# Pairing a minibinder with the strands of a DUF2917 protein

The surface covered by the binder is made largely of β-strands, with a patch of leucine and methionine bordered by arginine and glutamate. It belongs to a DUF2917 domain-containing protein from the Telluria group.

Target sequence: MLRHWPRAQLEVGGRLTLEMAQESLPGKSTPGMALGLRPRESARLALDGALRVRCVAGILWIVGADCEDRILQAGQAALLSKHGLHHLSSLNRDAPVTFELRLEPA

Starting minibinder, 72 residues: RRRRVIRARRGGRVRRHLRFPSLGFEVKLELDIDADPDDEIVIEIDEREDEALIRFSTADGEELDWIRPFRA

In silico complex, binder last:
């Protein structure tokens, strides 16, 4: 019997690599992470599981491996549930964007 | 409330594996900064009950980046 926990790996501009993984859950909490992208900066997100993305400031542009894209204005959120690579950036290339990532429990 | 400060000299990529027991997950940090050989990266970690703030700066105080892990 195999159990698989959601995972996300984020590479920001080639300068910062982060991994979010749910190790154990005695309660109902889930991992989250807030961060920003600089103007003209992008991030690559390798997703195994489901991840909720919420734009906090600016306008977040998300492009998935299946060429489905999403544009999130501040306060808007989307569920990313497809395995693979997603590209995140600020839609306005001259402005930064701030967003939150939350792993979704199964 | 817990505060940690890590200082690392760069001769290549700086790699750290941070755990946040109160938050229930890990962060693996890998930095690749185009800097002179004597550059020092300061990593400040402010951990609270439900969130933490991680700031990256040079020794001179120039802020390079930040991330904020939290428990949802």
């Amino acid at each position: 019997m195999l159990r698989h926990w959601p995972r996300a790996q984020l590479e920001v501009g080639g300068r910062l690599t982060l991994e979010m993984a749910q190790e154990s859950l005695p309660g109902k909490s889930t991992p989250g992470m807030a961060l920003g992208l600089r103007p003209r900066e992008s991030a690559r997100l390798a997703l195994d599981g489901a991840l909720r993305v919420r734009c906090v400031a600016g306008i977040l542009w998300i492009v998935g491996a299946d060429c489905e894209d999403r544009i999130l204005q501040a306060g808007q959120a989307a569920l990313l549930s497809k395995h693979g690579l997603h590209h995140l950036s600020s839609l306005n290339r001259d402005a930064p964007v701030t967003f939150e990532l939350r792993l979704e429990p199964a | 409330r817990r505060r940690r400060v890590i200082r690392a000299r760069r001769g290549g990529r700086v790699r750290r594996h941070l755990r946040f027991p109160s938050l229930g997950f890990e962060v693996k940090l890998e930095l690749d900064i185009d800097a002179d050989p004597d550059d020092e990266i300061v990593i400040e970690i402010d951990e609270r009950e439900d969130e933490a703030l991680i700031r990256f700066s040079t020794a001179d105080g120039e802020e390079l980046d930040w991330i904020r892990p939290f428990r949802a």

All structures and effects here are computed rather than measured, by comparing how a model rates the interfaces it predicts. Mutations are always in the binder, and each mutant is built from and compared with the best design so far, called the working design.

## The two contact strands

The binder meets the target mainly through its strands 3 and 6. The strand 6 mutant p.Trp66Tyr with p.Ile67Thr is predicted to bind much more weakly. Originally, Trp66 rests against target Ala34, Leu35 and Thr98, and Ile67 against target Leu18. The model cannot place the mutant reliably, so lost hydrophobic burial is only a plausible cause.

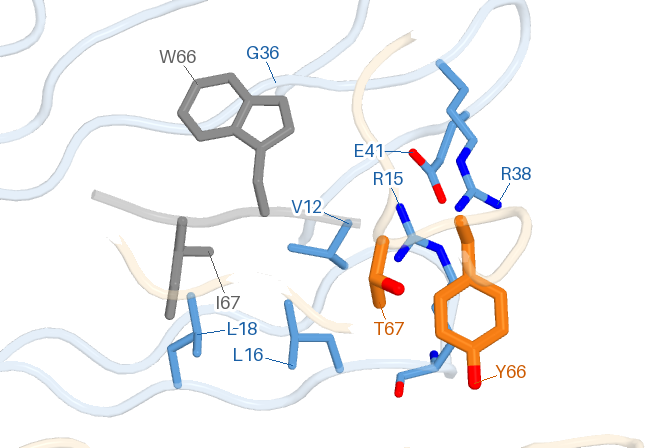
Mutations p.Trp66Tyr and p.Ile67Thr are overlaid on the earlier pose, with old side chains gray, new ones orange, and target residues including Leu16, Leu18 and Gly36 blue. Throughout, dashed lines are the polar contacts of just the one model drawn; the text counts only contacts that most of the models share.

Combining p.Glu26Asp, p.Leu31Phe, p.Trp66Tyr and p.Phe70His is expected to reduce affinity sharply. Before mutation, Leu31 touches target Leu16, while Phe70 lies against target Gly32, Met33, Ala34, Glu100 and Arg102. Again no dependable complex emerges, which casts suspicion on the shared Tyr66 without isolating it.

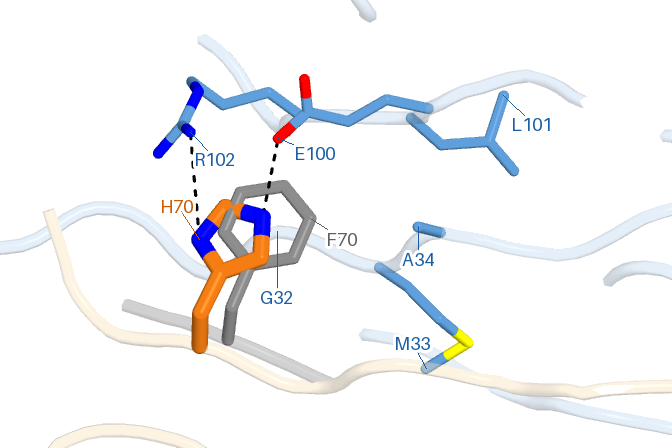
Mutation p.Phe70His is shown with target Gly32, Met33, Glu100 and Arg102.

With p.Glu30Thr, p.Ile67Trp, p.Phe70Met and p.Arg71Asn, predicted binding is far weaker. Trp67 reaches target Met33 and Asn71 hydrogen-bonds to target Ser29 and Thr30, but Met70 gives up target Arg102. Binder Lys28 also loses its salt bridge to target Glu19, and binder Ala72 its backbone bond to target Thr30. These losses may outweigh the gains.

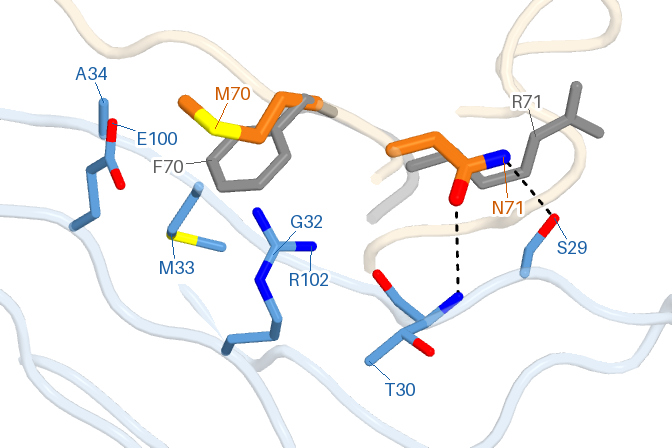
Mutations p.Phe70Met and p.Arg71Asn appear with target Ser29, Thr30, Met33 and Arg102.

The pair p.Glu26Lys and p.Arg71Thr leaves predicted binding about the same and is not kept. It removes a negative charge beside target Glu23, but Lys26 only grazes that residue, and Thr71 scarcely meets target Ser29, where Arg71 rested. Reduced repulsion may be offset by looser packing.

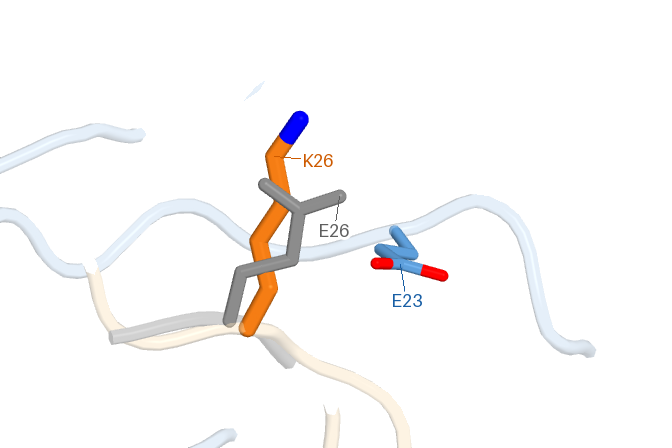
Mutation p.Glu26Lys is drawn beside target Glu23.

A mutant carrying p.Glu26Ala and p.Leu31Tyr is predicted to bind more tightly, and becomes the working design. Ala26 sits against target Glu23 without charge repulsion and forms a backbone bond with target Ala21. The larger Tyr31 keeps target Leu16 and adds target Arg15, whose long side chain can suit an aromatic neighbour. Either mutation could account for the gain.

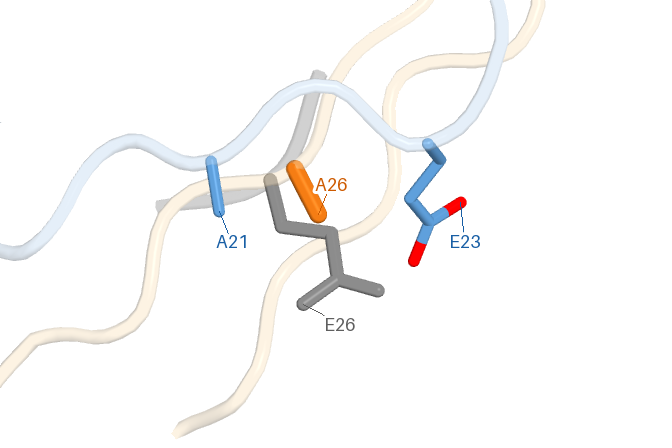
Mutation p.Glu26Ala is shown with target Ala21 and Glu23.

## The charged borders

Together, p.Lys28Leu and p.Phe70His are predicted to weaken binding greatly. Leu28 retains the backbone bond to target Glu19, and His70 adds hydrogen bonds to target Glu100 and Arg102, though it no longer packs against the latter. Binder Pro69 and Ala72 lose contacts too, but the drop cannot be assigned to either mutation.

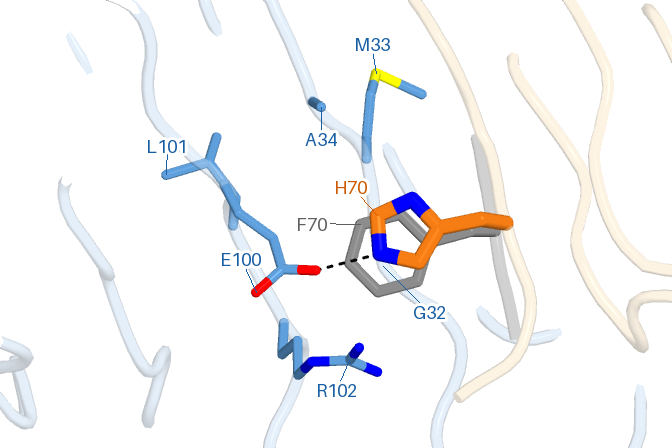
Mutation p.Phe70His appears among target Gly32, Met33, Glu100 and Arg102.

The mutant with p.Ala26Tyr and p.Asp65Phe is less likely to bind, by the model. Tyr26 lacks the backbone bond to target Ala21. Phe65 trades salt bridges with target Arg15 and Arg38 for packing against target Val12, Arg15, Leu16 and Glu41, which may not repay the lost polar interactions.

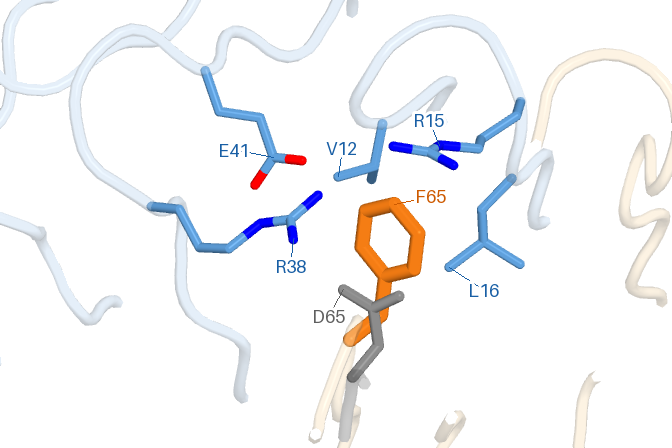
Mutation p.Asp65Phe is drawn with target Val12, Arg15, Leu16, Arg38 and Glu41.

Mutations p.Arg10Pro, p.Lys28Arg, p.Asp65Tyr and p.Pro69Val together leave predicted affinity essentially unchanged, and none is kept. Tyr65 also forfeits the aspartate's salt bridges, but unlike phenylalanine it hydrogen-bonds to target Glu41. That bond, and a salt bridge from Arg28 to target Glu19, may compensate.

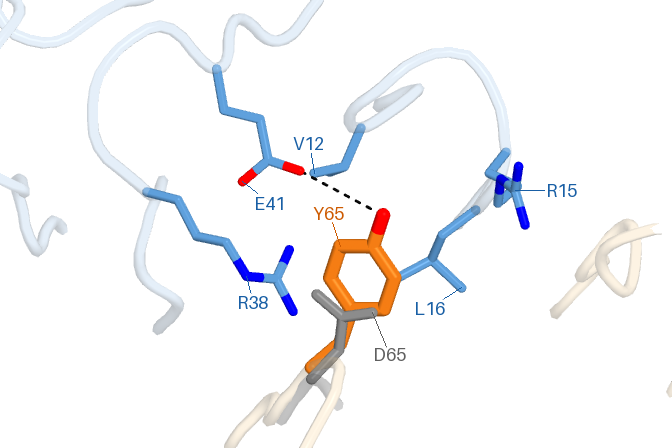
Mutation p.Asp65Tyr is shown with target Val12, Arg15, Leu16, Arg38 and Glu41.

## The hydrophobic patch and its rim

Introducing p.His17Pro, p.Phe25Ile, p.Val27Ile and p.Tyr31Leu is expected to reduce affinity. The isoleucines preserve contact with target Pro31 and Met33, but Leu31 hardly reaches target Arg15 and Leu16. Proline, which has no backbone NH, may also disturb binder strand 2.

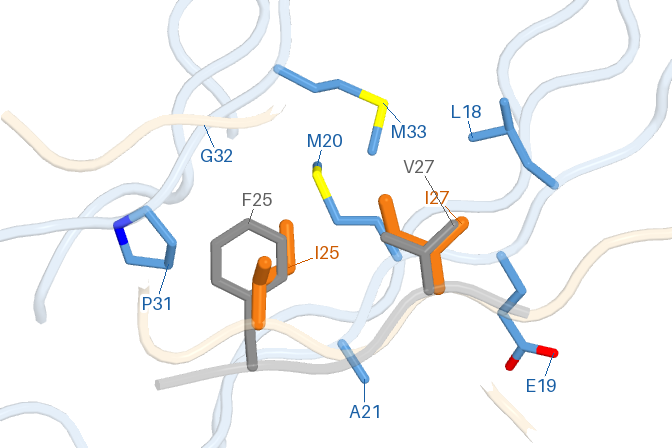
Mutations p.Phe25Ile and p.Val27Ile appear with target Met20, Pro31 and Met33.

A mutant with p.Phe25Ile, p.Ala26Asp, p.Leu64Tyr and p.Phe70His is predicted to bind far more weakly. Asp26 returns a negative charge beside target Glu23, Tyr64 loses a backbone bond to target Arg38, and His70 no longer rests on target Arg102. Several costs may add up.

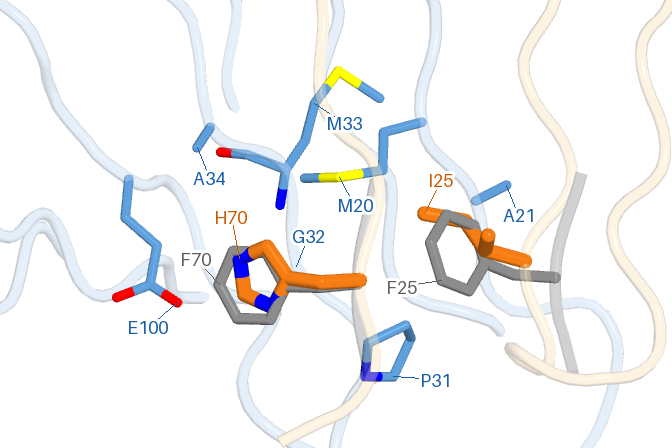
Mutations p.Phe70His and p.Phe25Ile are drawn with target Met20, Pro31, Met33 and Glu100.

The set p.Phe25Leu, p.Leu29Phe, p.Asp39Glu and p.Asp65His is predicted to strengthen binding, and all four enter the working design. Leu25 still covers target Pro31, and position 29 remains only lightly engaged. Glu39 in strand 4, longer than aspartate, gains a salt bridge to target Arg15, while His65 exchanges the old salt bridges for a hydrogen bond to target Glu41. This rearranged polar network is a plausible source of the gain.

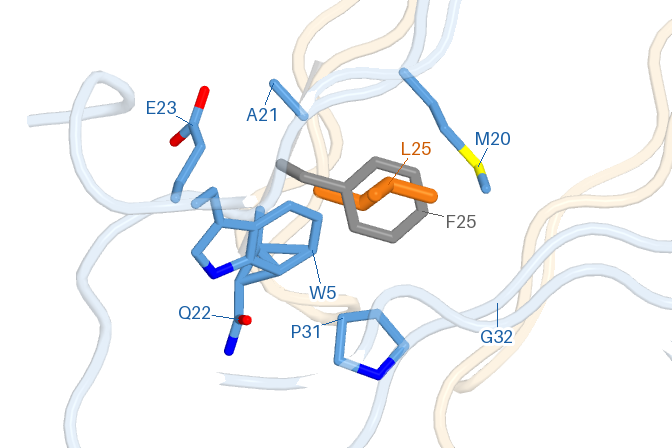
Mutation p.Phe25Leu is shown with target Met20, Gln22 and Pro31.

## Along the paired strands

With p.Ala26His, p.Tyr31Asp, p.Asp32Trp and p.His65Val, predicted binding is much weaker. Asp31 gives up the tyrosine's packing, Trp32 loses the backbone bonds to target Arg15, and Val65 cannot hydrogen-bond to target Glu41. The region around target Arg15 appears to loosen.

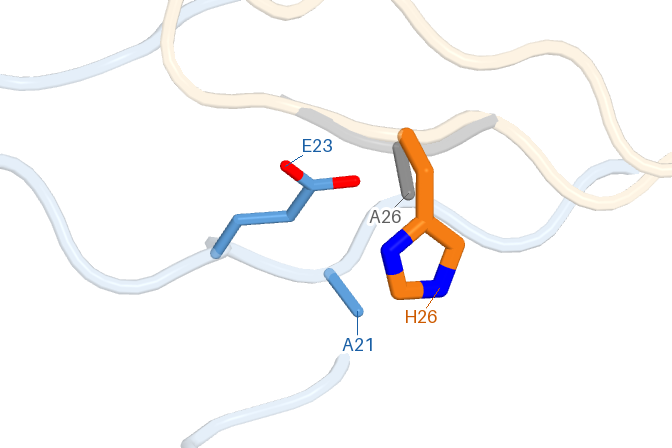
Mutation p.Ala26His appears beside target Ala21 and Glu23.

The combination p.Ala26Val, p.Phe29Asp, p.Asp32Ser and p.Glu62Asp is expected to reduce affinity greatly. Val26 and Ser32 keep their backbone bonds, but the shorter Asp62, in a loop, loses the salt bridge to target Arg38. Asp29 also brings a charge near target Leu18, probably a poor match.

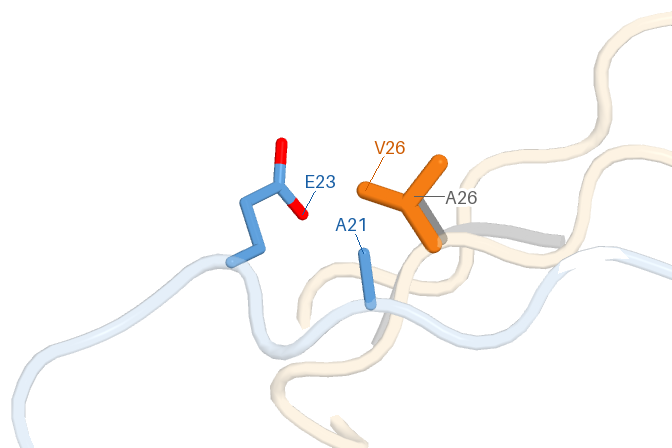
Mutation p.Ala26Val is drawn with target Ala21 and Glu23.

Pairing p.Ala26Glu with p.Phe70His makes little difference to predicted binding, and the working design stands. Glu26 keeps its backbone bond to target Ala21 despite the like charge of target Glu23. His70 trades packing against target Arg102 for a hydrogen bond to target Glu100. Histidine is thus tolerated here, so the earlier His70 losses may depend on the accompanying mutations or the background.

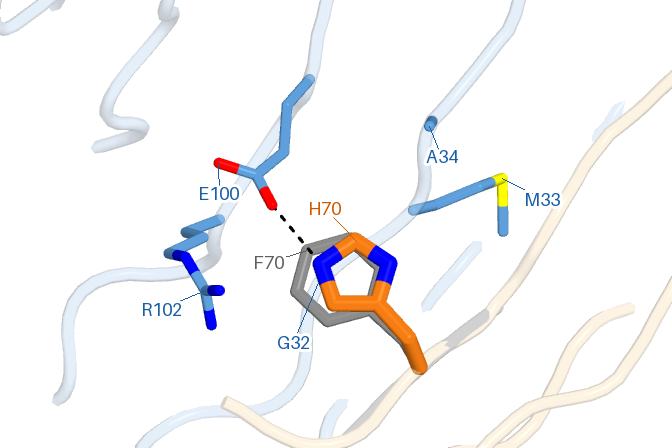
Mutation p.Phe70His is shown among target Gly32, Met33, Glu100 and Arg102.

The mutant with p.Leu25Phe and p.Lys28Asn is about as likely to bind, by the model, and is set aside. Phe25 touches target Gln22 as well as Pro31, and Asn28 preserves the backbone bond to target Glu19. Both positions seem to allow some variation.

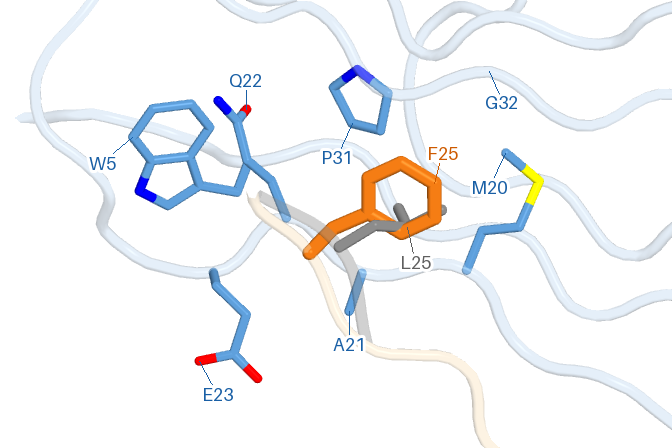
Mutation p.Leu25Phe appears with target Met20, Gln22 and Pro31.

Together, p.Lys28Ser, p.Phe29Met, p.Glu30Asp and p.Tyr31Gln are predicted to weaken binding severely. Backbone bonds to target Glu19 and Thr17 survive, but Gln31 no longer covers target Arg15. Binder Glu39 loses its salt bridge to that arginine, and binder His65 its bond to target Glu41, suggesting a disturbance that spreads beyond strand 3.

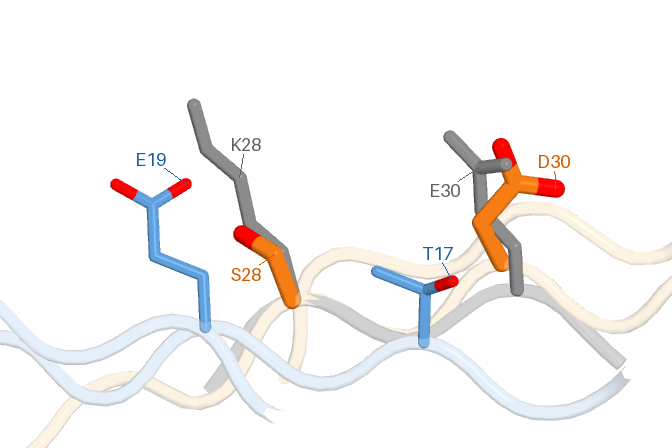
Mutations p.Lys28Ser and p.Glu30Asp are drawn with target Thr17 and Glu19.

A mutant carrying p.Leu25Ile, p.Glu30Arg, p.Leu64Tyr and p.His65Gly is predicted to bind much more weakly. Ile25 still meets target Pro31, while Arg30 and Tyr64 lean on target Thr17 and Arg38, respectively. However, Gly65 loses the bond to target Glu41, and binder Asp32 and Glu39 each lose a link to target Arg15. These losses, with glycine's flexibility in a strand, may explain the drop.

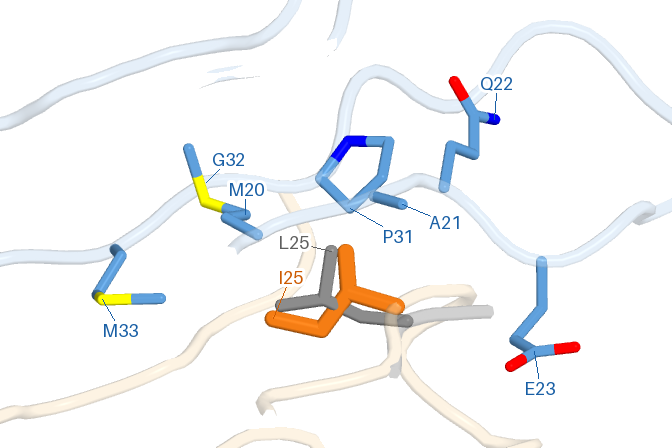
Mutation p.Leu25Ile is shown with target Met20, Pro31 and Met33.

## The whole interface

The best design carries p.Phe25Leu, p.Glu26Ala, p.Leu29Phe, p.Leu31Tyr, p.Asp39Glu and p.Asp65His. It is predicted to bind far more tightly than the starting design, with a confidently modelled interface.

Final sequence: RRRRVIRARRGGRVRRHLRFPSLGLAVKFEYDIDADPDEEIVIEIDEREDEALIRFSTADGEELHWIRPFRA

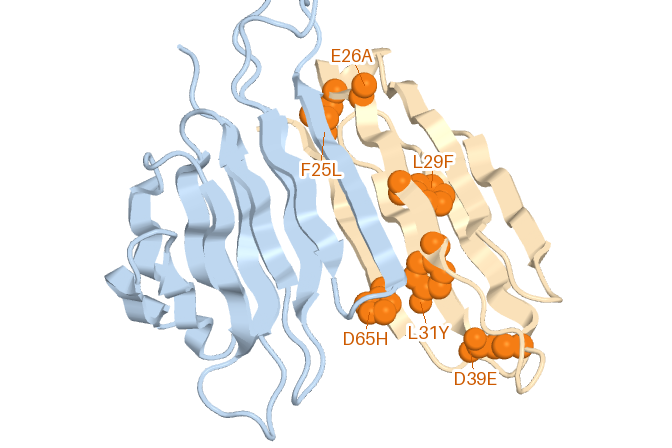
The final complex shows the target in pale blue, the binder in pale orange, and side chains that differ from the start as orange spheres.

The predictions favor two backbone-paired strands: binder positions 24, 26, 28, 30 and 32 run along target Glu23 to Arg15, and positions 68 and 70 pair with target Ala34 and Gly32. Hydrophobic binder residues Leu25, Val27, Phe56, Trp66 and Ile67 cover the nonpolar patch, while position 70 suits phenylalanine and tolerates histidine in only one setting tried.

At the borders, the model prefers designs with a small, neutral residue at 26, tyrosine at 31, a hydrogen-bonding side chain at 65, and glutamates at 39 and 62 that reach target Arg15 and Arg38. Because mutations come in groups, the warnings are tentative: the predictions disfavor shrinking Trp66 and Ile67, replacing Tyr31 with a smaller residue, or placing isoleucine at 25, aspartate at 29 or glycine at 65.